Student: A tryptophan sits on a strand in the middle of this site, with several antibody loops around it. The target is a protein containing a HicB-like antitoxin domain, and the binder is an antibody Fv.

The target sequence is: MKLTWKRKQGLYQSGENLYLGAWIVGSVGWSPTSRSGQNYEVCCHLPGIRDHLPWSDSQDEAKRTLEKAVQHWLSKIDGEAS

The starting heavy and light chains are: VH: QVQLVQSGAEVKKPGSSVKVSCKASGGSFRKSAIGWVRQAPGQGLEWVGSVLPILGAANYARKFQGRVTITADKSSNIAYMELTSLRFEDTAVYYCARQEIIAEPSSSRGISGAFDVWGQGTTVTVSS VL: QSALTQPPSASGSPGQSVTISCTGTYNDVGYGDYVSWYQQHAGKVPKLMIFEDSKRPSGVPDRFSGSKSGNTASLTVSGLQAEDEADYYCSSFIFESQETVFGGGTKLTVL

This is the structural model for those sequences.
């Protein structure tokens, strides 16, 4: 299965969406509502993933965090034989 | 090869509901989306909505928002489309089709959102 | 509702080439969203002819080709044959909204 990043649409939008094939599974982006001084929020839409993935200091780190979460979820689905 | 087999024709009164089923045979649709596309007599193809069973997520055309529910039962390989508050203009053939959104690595059909396998269609007639 | 714009009809003589256009906007065709094309003979279910703008499924003759430039996708049928007479639909899958749109269809007549 193929993970692909696309920039969010819109001239004033920042951040990127993550697609599993063509299906949107999450996003990353800068947010001013930091709780720890790490401003890059990670959002995942996959069922069974905890709502609060750790925030990051950079967009690249946030992307790696989301990719790992999605890959972990994919490994659980393949292991469930469904 | 995967085949999609749909439930039989329906005749319904205005204001009622219809639920059409679509069963995958010869394989599973778990990693694919199932889309619903309708065609009124003499008219073109119109997307109604899609469900991706592995995510439990559905998207609907704005025209049908609030009147359509599309679901899937992963264990039985059956998808359903329910359309409520039927009108005369909902008379159409309703197709289910496999929509390639999460392609297998070796798939020749890619990750295009295209509909590569079509059911035989279910005629829904709304008549008083 | 946004539909992609296709000419309502097209025609050609056997052996000629015919191109069918499918025009949308930046947000449904131009922004790297994928276009597919379907053939539907009278009374039959649609058949996928082109996916990912220009790719052919196995079993589709290479005289069917797809392309995209700007907000317009095109289906070209070369070496036109009588069995190519059918309705043709383009469709776009829009990544950002996860929606699918179809064109209005083109009736291709072989003269």
């Amino acid at each position: 299965m193929k993970l692909t990043w696309k920039r969010k649409q819109g001239l004033y939008q920042s951040g990127e969406n993550l697609y599993l094939g063509a299906w949107i599974v999450g996003s990353v982006g800068w947010s001013p509502t930091s709780r720890s001084g790490q401003n890059y929020e990670v959002c995942c839409h996959l069922p069974g993933i905890r709502d609060h993935l750790p925030w990051s200091d950079s967009q690249d780190e946030a992307k790696r965090t989301l990719e790992k979460a999605v890959q972990h979820w994919l490994s659980k689905i393949d292991g469930e034989a469904s | 090869q995967v085949q999609l087999v749909q439930s039989g024709a329906e005749v319904k009164k205005p204001g009622s509901s219809v639920k059409v089923s679509c069963k995958a045979s010869g394989g599973s649709f778990r990693k694919s989306a199932i889309g619903w596309v309708r065609q009124a007599p003499g008219q073109g193809l119109e997307w109604v909505g899609s469900v991706l069973p592995i995510l439990g997520a559905a998207n609907y055309a704005r025209k049908f928002q609030g009147r359509v529910t599309i679901t899937a039962d992963k264990s039985s390989n059956i998808a359903y489309m329910e359309l409520t508050s039927l009108r005369f203009e909902d008379t159409a053939v309703y197709y289910c089709a496999r929509q390639e959104i999460i392609a297998e690595p070796s798939s020749s059909r890619g990750i295009s959102g295209a509909f590569d396998v079509w059911g035989q269609g279910t005629t829904v007639t709304v008549s008083s | 509702q946004s539909a992609l714009t296709q000419p309502p009809s097209a025609s050609g003589s056997p052996g000629q080439s015919v191109t069918i256009s499918c025009t949308g906007t930046y947000n449904d065709v131009g922004y790297g969203d994928y276009v597919s094309w379907y053939q539907q003979h009278a009374g039959k279910v649609p058949k996928l002819m082109i996916f990912e703008d220009s790719k052919r499924p196995s079993g589709v003759p290479d005289r069917f080709s797809g392309s995209k430039s700007g907000n317009t996708a095109s289906l070209t049928v070369s070496g036109l044959q009588a069995e190519d007479e059918a309705d043709y639909y383009c469709s776009s899958f829009i990544f950002e909204s996860q929606e699918t749109v179809f064109g209005g269809g083109t009736k291709l007549t072989v003269l």

How should I read them?

Tutor: Number each chain sequentially, without an antibody numbering scheme. Your tryptophan is target W23, and I label binder residues heavy or light. The structures and binding effects are all computed rather than measured, so they may be mistaken.

Student: What happens with heavy R30→T/A33→G, both in CDR-H1?

Tutor: Heavy R30 only grazes target I77 and D78, while heavy A33 rests against W23. Together the replacements are predicted to leave binding about the same. Neither new residue keeps a lasting contact, which suggests the old contacts contribute little. The starting design remains the running best.

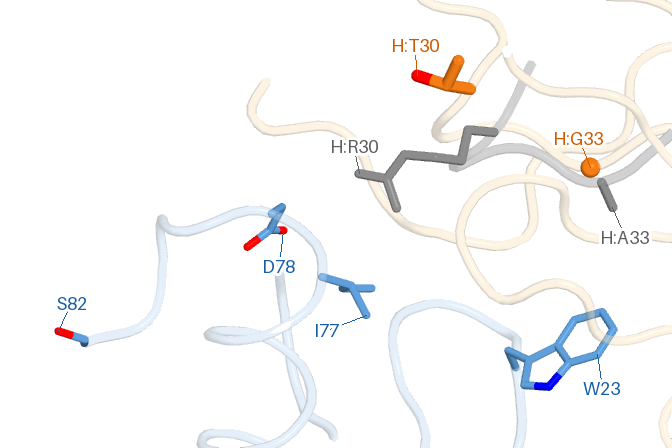
Heavy R30→T/A33→G near target W23, I77, D78 and S82, with old side chains in gray, new ones in orange and target residues in blue. Each close-up shows one of several predicted models, with close polar atoms joined by dashes; the text goes by what most predictions agree on, which may be fewer bonds.

Student: What about light Q98→R, in CDR-L3?

Tutor: Light Q98 hydrogen-bonds to the backbone of target A22 and I24 and lies against W23 and I24. This candidate is predicted to diminish binding, and it is dropped. It has no reliable pose, so its contacts are unknown. A glutamine amide can both donate and accept hydrogen bonds, and the longer, charged arginine may be unable to reproduce that fit.

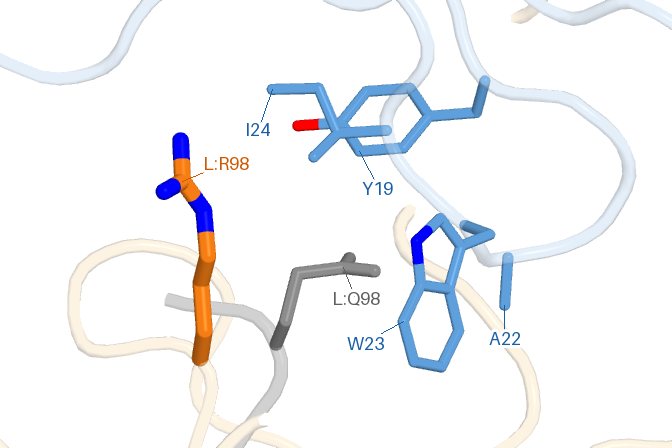
Light Q98→R, overlaid on the earlier pose, beside target Y19, A22, W23 and I24.

Student: How does heavy I111→D fare, in CDR-H3?

Tutor: The isoleucine touches target K2 and G21. The replacement is predicted to boost binding and joins the running best. Aspartate keeps only the G21 contact, while in CDR-H2, heavy I54 loses target W73 and heavy L55 loses L46. Those contacts don't explain the gain. A negative charge may suit the neighborhood of K2, but no salt bridge appears.

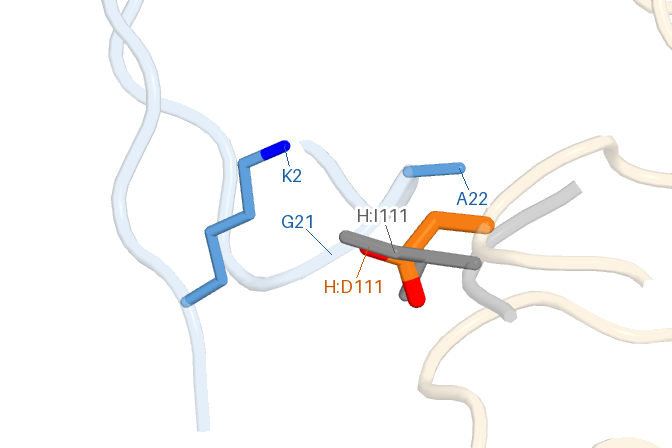
Heavy I111→D with target K2, G21 and A22.

Student: And light Q98→W?

Tutor: The glutamine still holds the backbone on either side of target W23. With tryptophan, binding is predicted to diminish sharply, so glutamine stays. No dependable pose emerges, but a bulky ring plausibly fits poorly where a slim amide reaches the backbone.

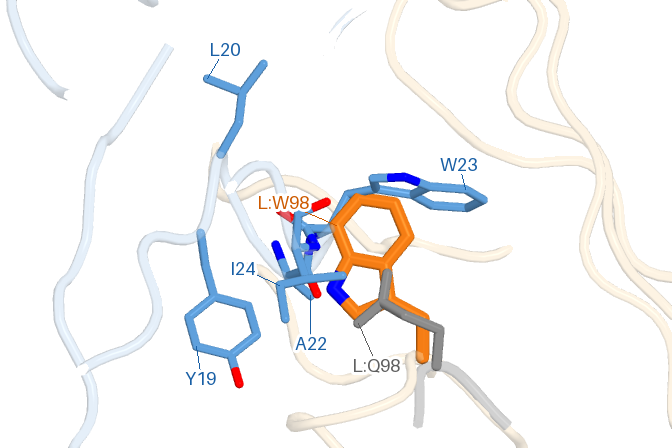
Light Q98→W, overlaid on the earlier pose, among target Y19, L20, A22, W23 and I24.

Student: What does heavy I101→P do in CDR-H3?

Tutor: Heavy I101 makes a backbone-to-backbone hydrogen bond with target A22, and it nestles against A22 and W23. Proline is predicted to diminish binding and is not kept. It makes no stable contact, the packing around W23 rearranges, and light Y31 loses its bond to the backbone of target R7. Proline lacks a backbone NH and restricts the loop's shape, either of which could disrupt the pairing with A22.

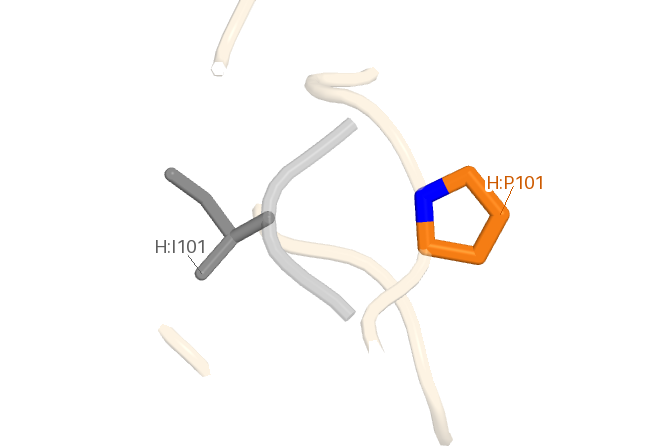
Heavy I101→P, with the old binder overlaid on the new pose and no target residue near enough to draw.

Student: Suppose we combine heavy D111→N/light Y31→D.

Tutor: Heavy D111 touches target G21. Light Y31, in CDR-L1, bonds to the R7 backbone and leans on Q9. The pair is predicted to diminish binding, so the running best stands. Asparagine still touches G21, while the new aspartate hydrogen-bonds to Q9 but gives up the tyrosine's packing and its R7 bond. That loss could be responsible, as could removing the heavy-chain charge; this candidate cannot separate them.

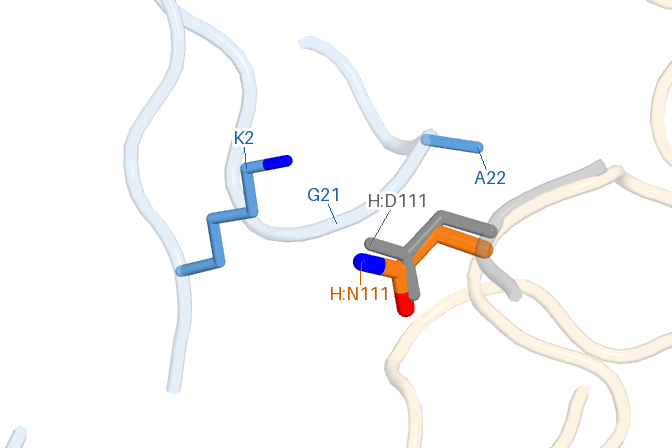
Heavy D111→N beside target K2, G21 and A22.

Student: What about heavy I101→V?

Tutor: This again replaces the isoleucine that pairs with target A22 and touches W23. Predicted binding is essentially unchanged, and the replacement is not adopted here. Valine preserves the backbone bond and the same packing partners, and heavy A33 gains contact with W23. Isoleucine's extra carbon seems dispensable as long as the backbone pairing survives.

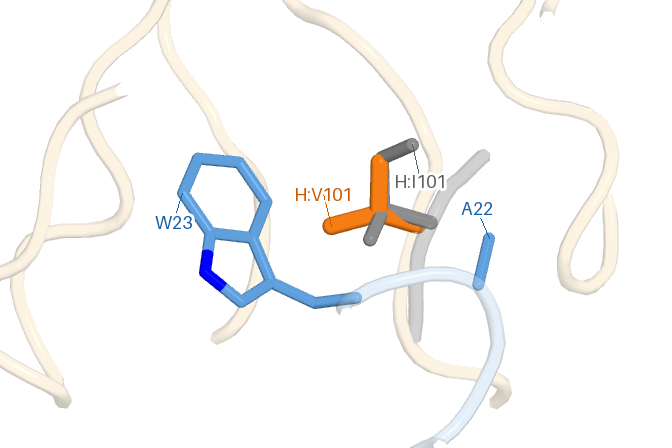
Heavy I101→V with target A22 and W23.

Student: How does light E96→G turn out, in CDR-L3?

Tutor: The glutamate lies along target Q9 and hydrogen-bonds to its backbone and to N17. Glycine is predicted to diminish binding greatly, and it is discarded. The candidate cannot be placed on the target with confidence. Removing the side chain probably takes away a polar anchor, and glycine may also loosen the loop that carries light Q98.

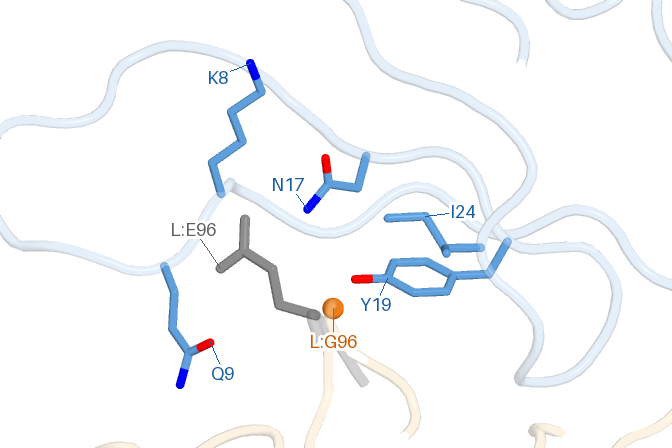
Light E96→G, overlaid on the earlier pose, near target K8, Q9, N17, Y19 and I24.

Student: And heavy I54→Y, in CDR-H2?

Tutor: In the running best, this isoleucine touches only I77, on a target helix. Tyrosine is predicted to boost binding and is carried forward. It reaches target M1, L20, L74 and I77 and hydrogen-bonds to D78, while neighboring heavy L55 gains L20 and L46. The likely reason is that the ring covers a hydrophobic patch more fully, with its hydroxyl meeting an acid at the edge.

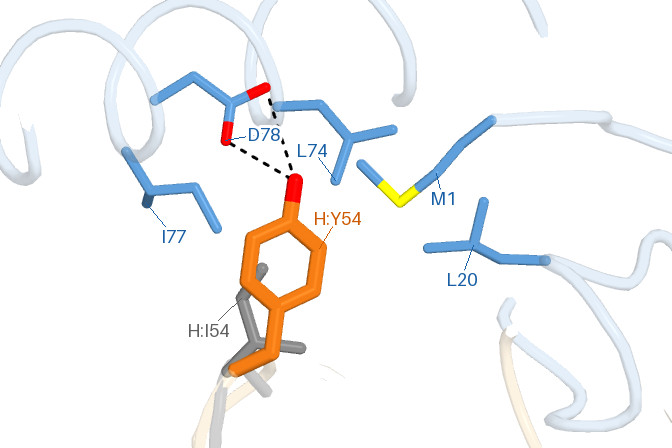
Heavy I54→Y among target M1, L20, L74, I77 and D78.

Student: What comes of light Y31→D/Q98→R?

Tutor: The tyrosine bonds to the backbone of target R7 and touches Q9, and the glutamine bonds to the backbone of A22 and I24. Replacing both is predicted to diminish binding severely, so neither is kept. The pose shifts: aspartate forms a salt bridge and a backbone hydrogen bond with target K6, and arginine lies against Y19 and I24 without the glutamine's bonds. Heavy Y54 also loses L74 and its bond to D78. The new salt bridge apparently cannot make up for those losses.

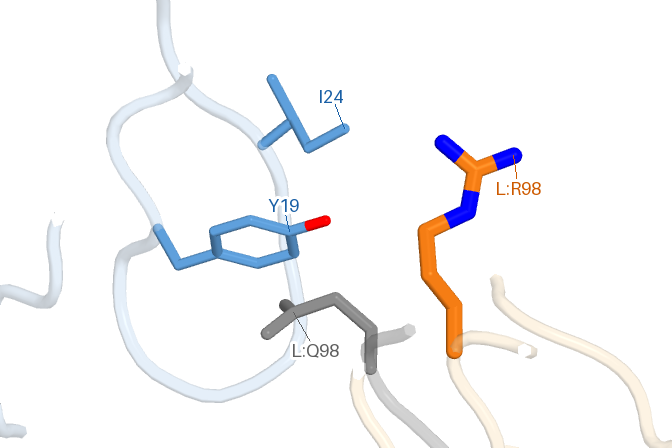
Light Q98→R near target Y19 and I24, with the old binder overlaid on the new pose.

Student: What happens with light Q98→F?

Tutor: Besides its backbone bonds, the glutamine touches target W23 and I24, both hydrophobic. Phenylalanine is predicted to diminish binding by a wide margin, leaving the running best as it is. Its pose is too uncertain to interpret. Arginine, tryptophan and phenylalanine are all larger and all lack the amide, so this position probably needs both glutamine's size and its hydrogen-bond geometry.

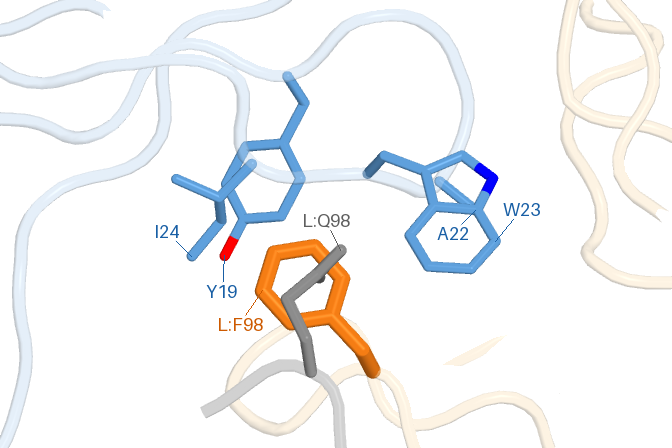
Light Q98→F beside target Y19, A22, W23 and I24.

Student: How about heavy I101→V/light D33→N?

Tutor: Heavy I101 pairs with target A22 and touches W23, while light D33, in CDR-L1, just brushes Q9. This candidate is predicted to boost binding and becomes the running best. Both new residues keep the old contacts, and heavy S50 now touches W23, which hardly explains the gain. Valine alone made little difference earlier, hinting at a role for the asparagine. But that was before heavy Y54 arrived, so the credit stays with the pair.

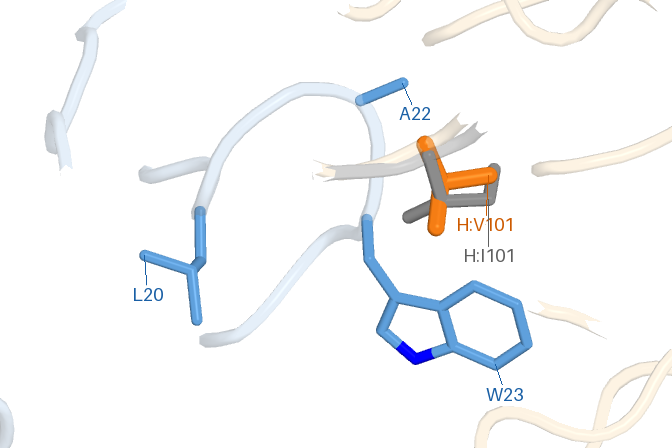
Heavy I101→V with target L20, A22 and W23.

Student: What does heavy E100→P do, in CDR-H3?

Tutor: This glutamate has no persistent contact with the target. Proline is predicted to diminish binding markedly and is set aside. The binder shifts, forming new backbone bonds from heavy P100 to target W23 and from heavy D111 to A22. Meanwhile heavy K31 and Y54 lose target M1, and heavy S50 loses W23. Proline probably reshapes the loop, so even a position without contacts can affect how the binder sits.

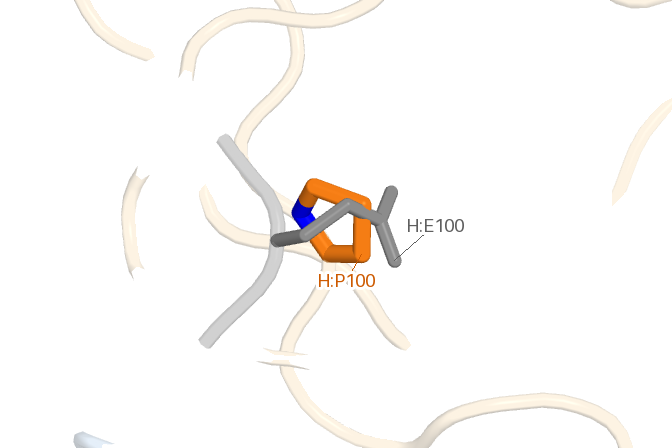
Heavy E100→P, with the old binder overlaid on the new pose and no target residue within drawing range.

Student: And heavy G110→S, in the same loop?

Tutor: The glycine also has no lasting target contact. Serine is predicted to make no real difference to binding, so glycine stays. The new side chain finds no partner, though heavy V101 loses its touch on target W23. There seems to be room here for a small polar group, but little for it to do.

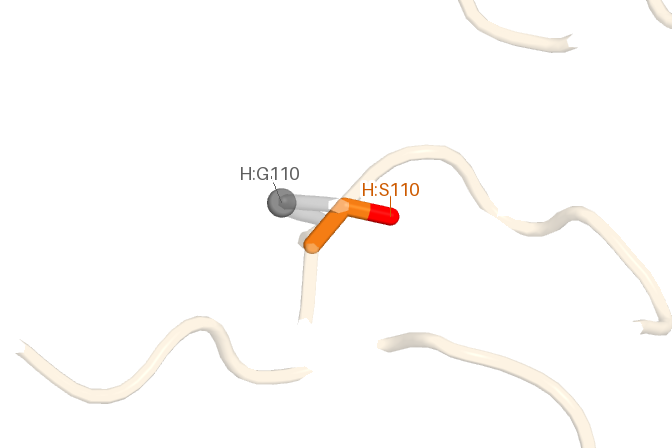
Heavy G110→S, with no target residue close enough to show.

Student: What about heavy A33→G/Y54→I?

Tutor: Heavy A33 now only skims target W23, while heavy Y54 covers M1, L20, L74 and I77 and bonds to D78. Together these replacements are predicted to diminish binding, and they are not retained. Glycine makes no steady contact and isoleucine touches only W73. Heavy K31 gains a salt bridge with D78, but heavy S50 loses W23 and heavy L55 loses L20. Losing the tyrosine is the likelier cause, since it helped on its own and the glycine was tolerated in an earlier pair.

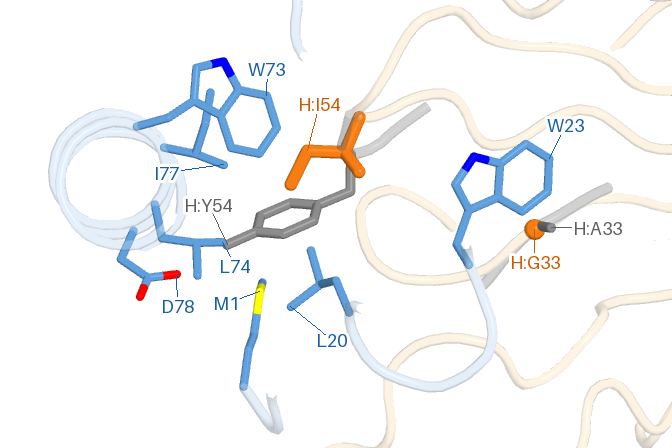
Heavy A33→G/Y54→I near target M1, L20, W23, W73, L74, I77 and D78.

Student: Which design comes out best overall?

Tutor: The one carrying heavy I54→Y/I101→V/I111→D and light D33→N. It is predicted to bind far better than the start, though its modelled interface is only moderately confident.

Its sequences are: VH: QVQLVQSGAEVKKPGSSVKVSCKASGGSFRKSAIGWVRQAPGQGLEWVGSVLPYLGAANYARKFQGRVTITADKSSNIAYMELTSLRFEDTAVYYCARQEVIAEPSSSRGDSGAFDVWGQGTTVTVSS VL: QSALTQPPSASGSPGQSVTISCTGTYNDVGYGNYVSWYQQHAGKVPKLMIFEDSKRPSGVPDRFSGSKSGNTASLTVSGLQAEDEADYYCSSFIFESQETVFGGGTKLTVL

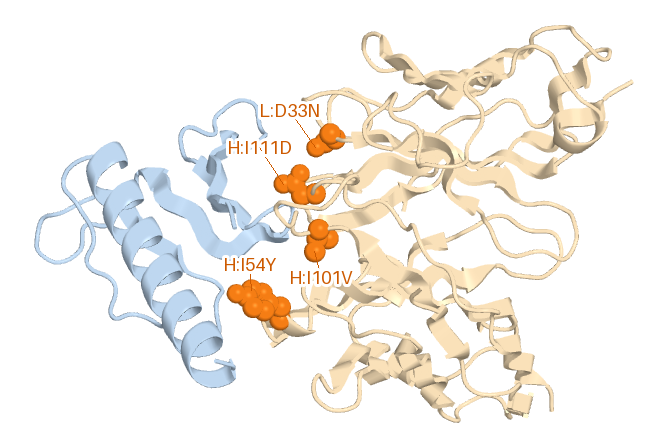
The whole final complex, with the target pale blue, the binder pale orange and side chains that differ from the start as orange spheres.

Student: So what does this target want from a binder?

Tutor: The predictions favor surrounding target W23, here with heavy S50, L52, L55, A57, N59 and V101, while bonding to the backbone on either side of it. That calls for glutamine at light 98, and isoleucine or valine at heavy 101 to preserve the pairing with target A22. At heavy 54 they favor tyrosine, which spans the hydrophobic patch and reaches target D78.

Around target R7, Q9 and N17, they favor keeping light E96 and, less certainly, light Y31. Aspartate is preferred to isoleucine at heavy 111, and light N33 helps in the company of heavy V101, though the reasons are unclear. They argue against proline at heavy 100 or 101, glycine at light 96, and large aromatic or basic side chains at light 98.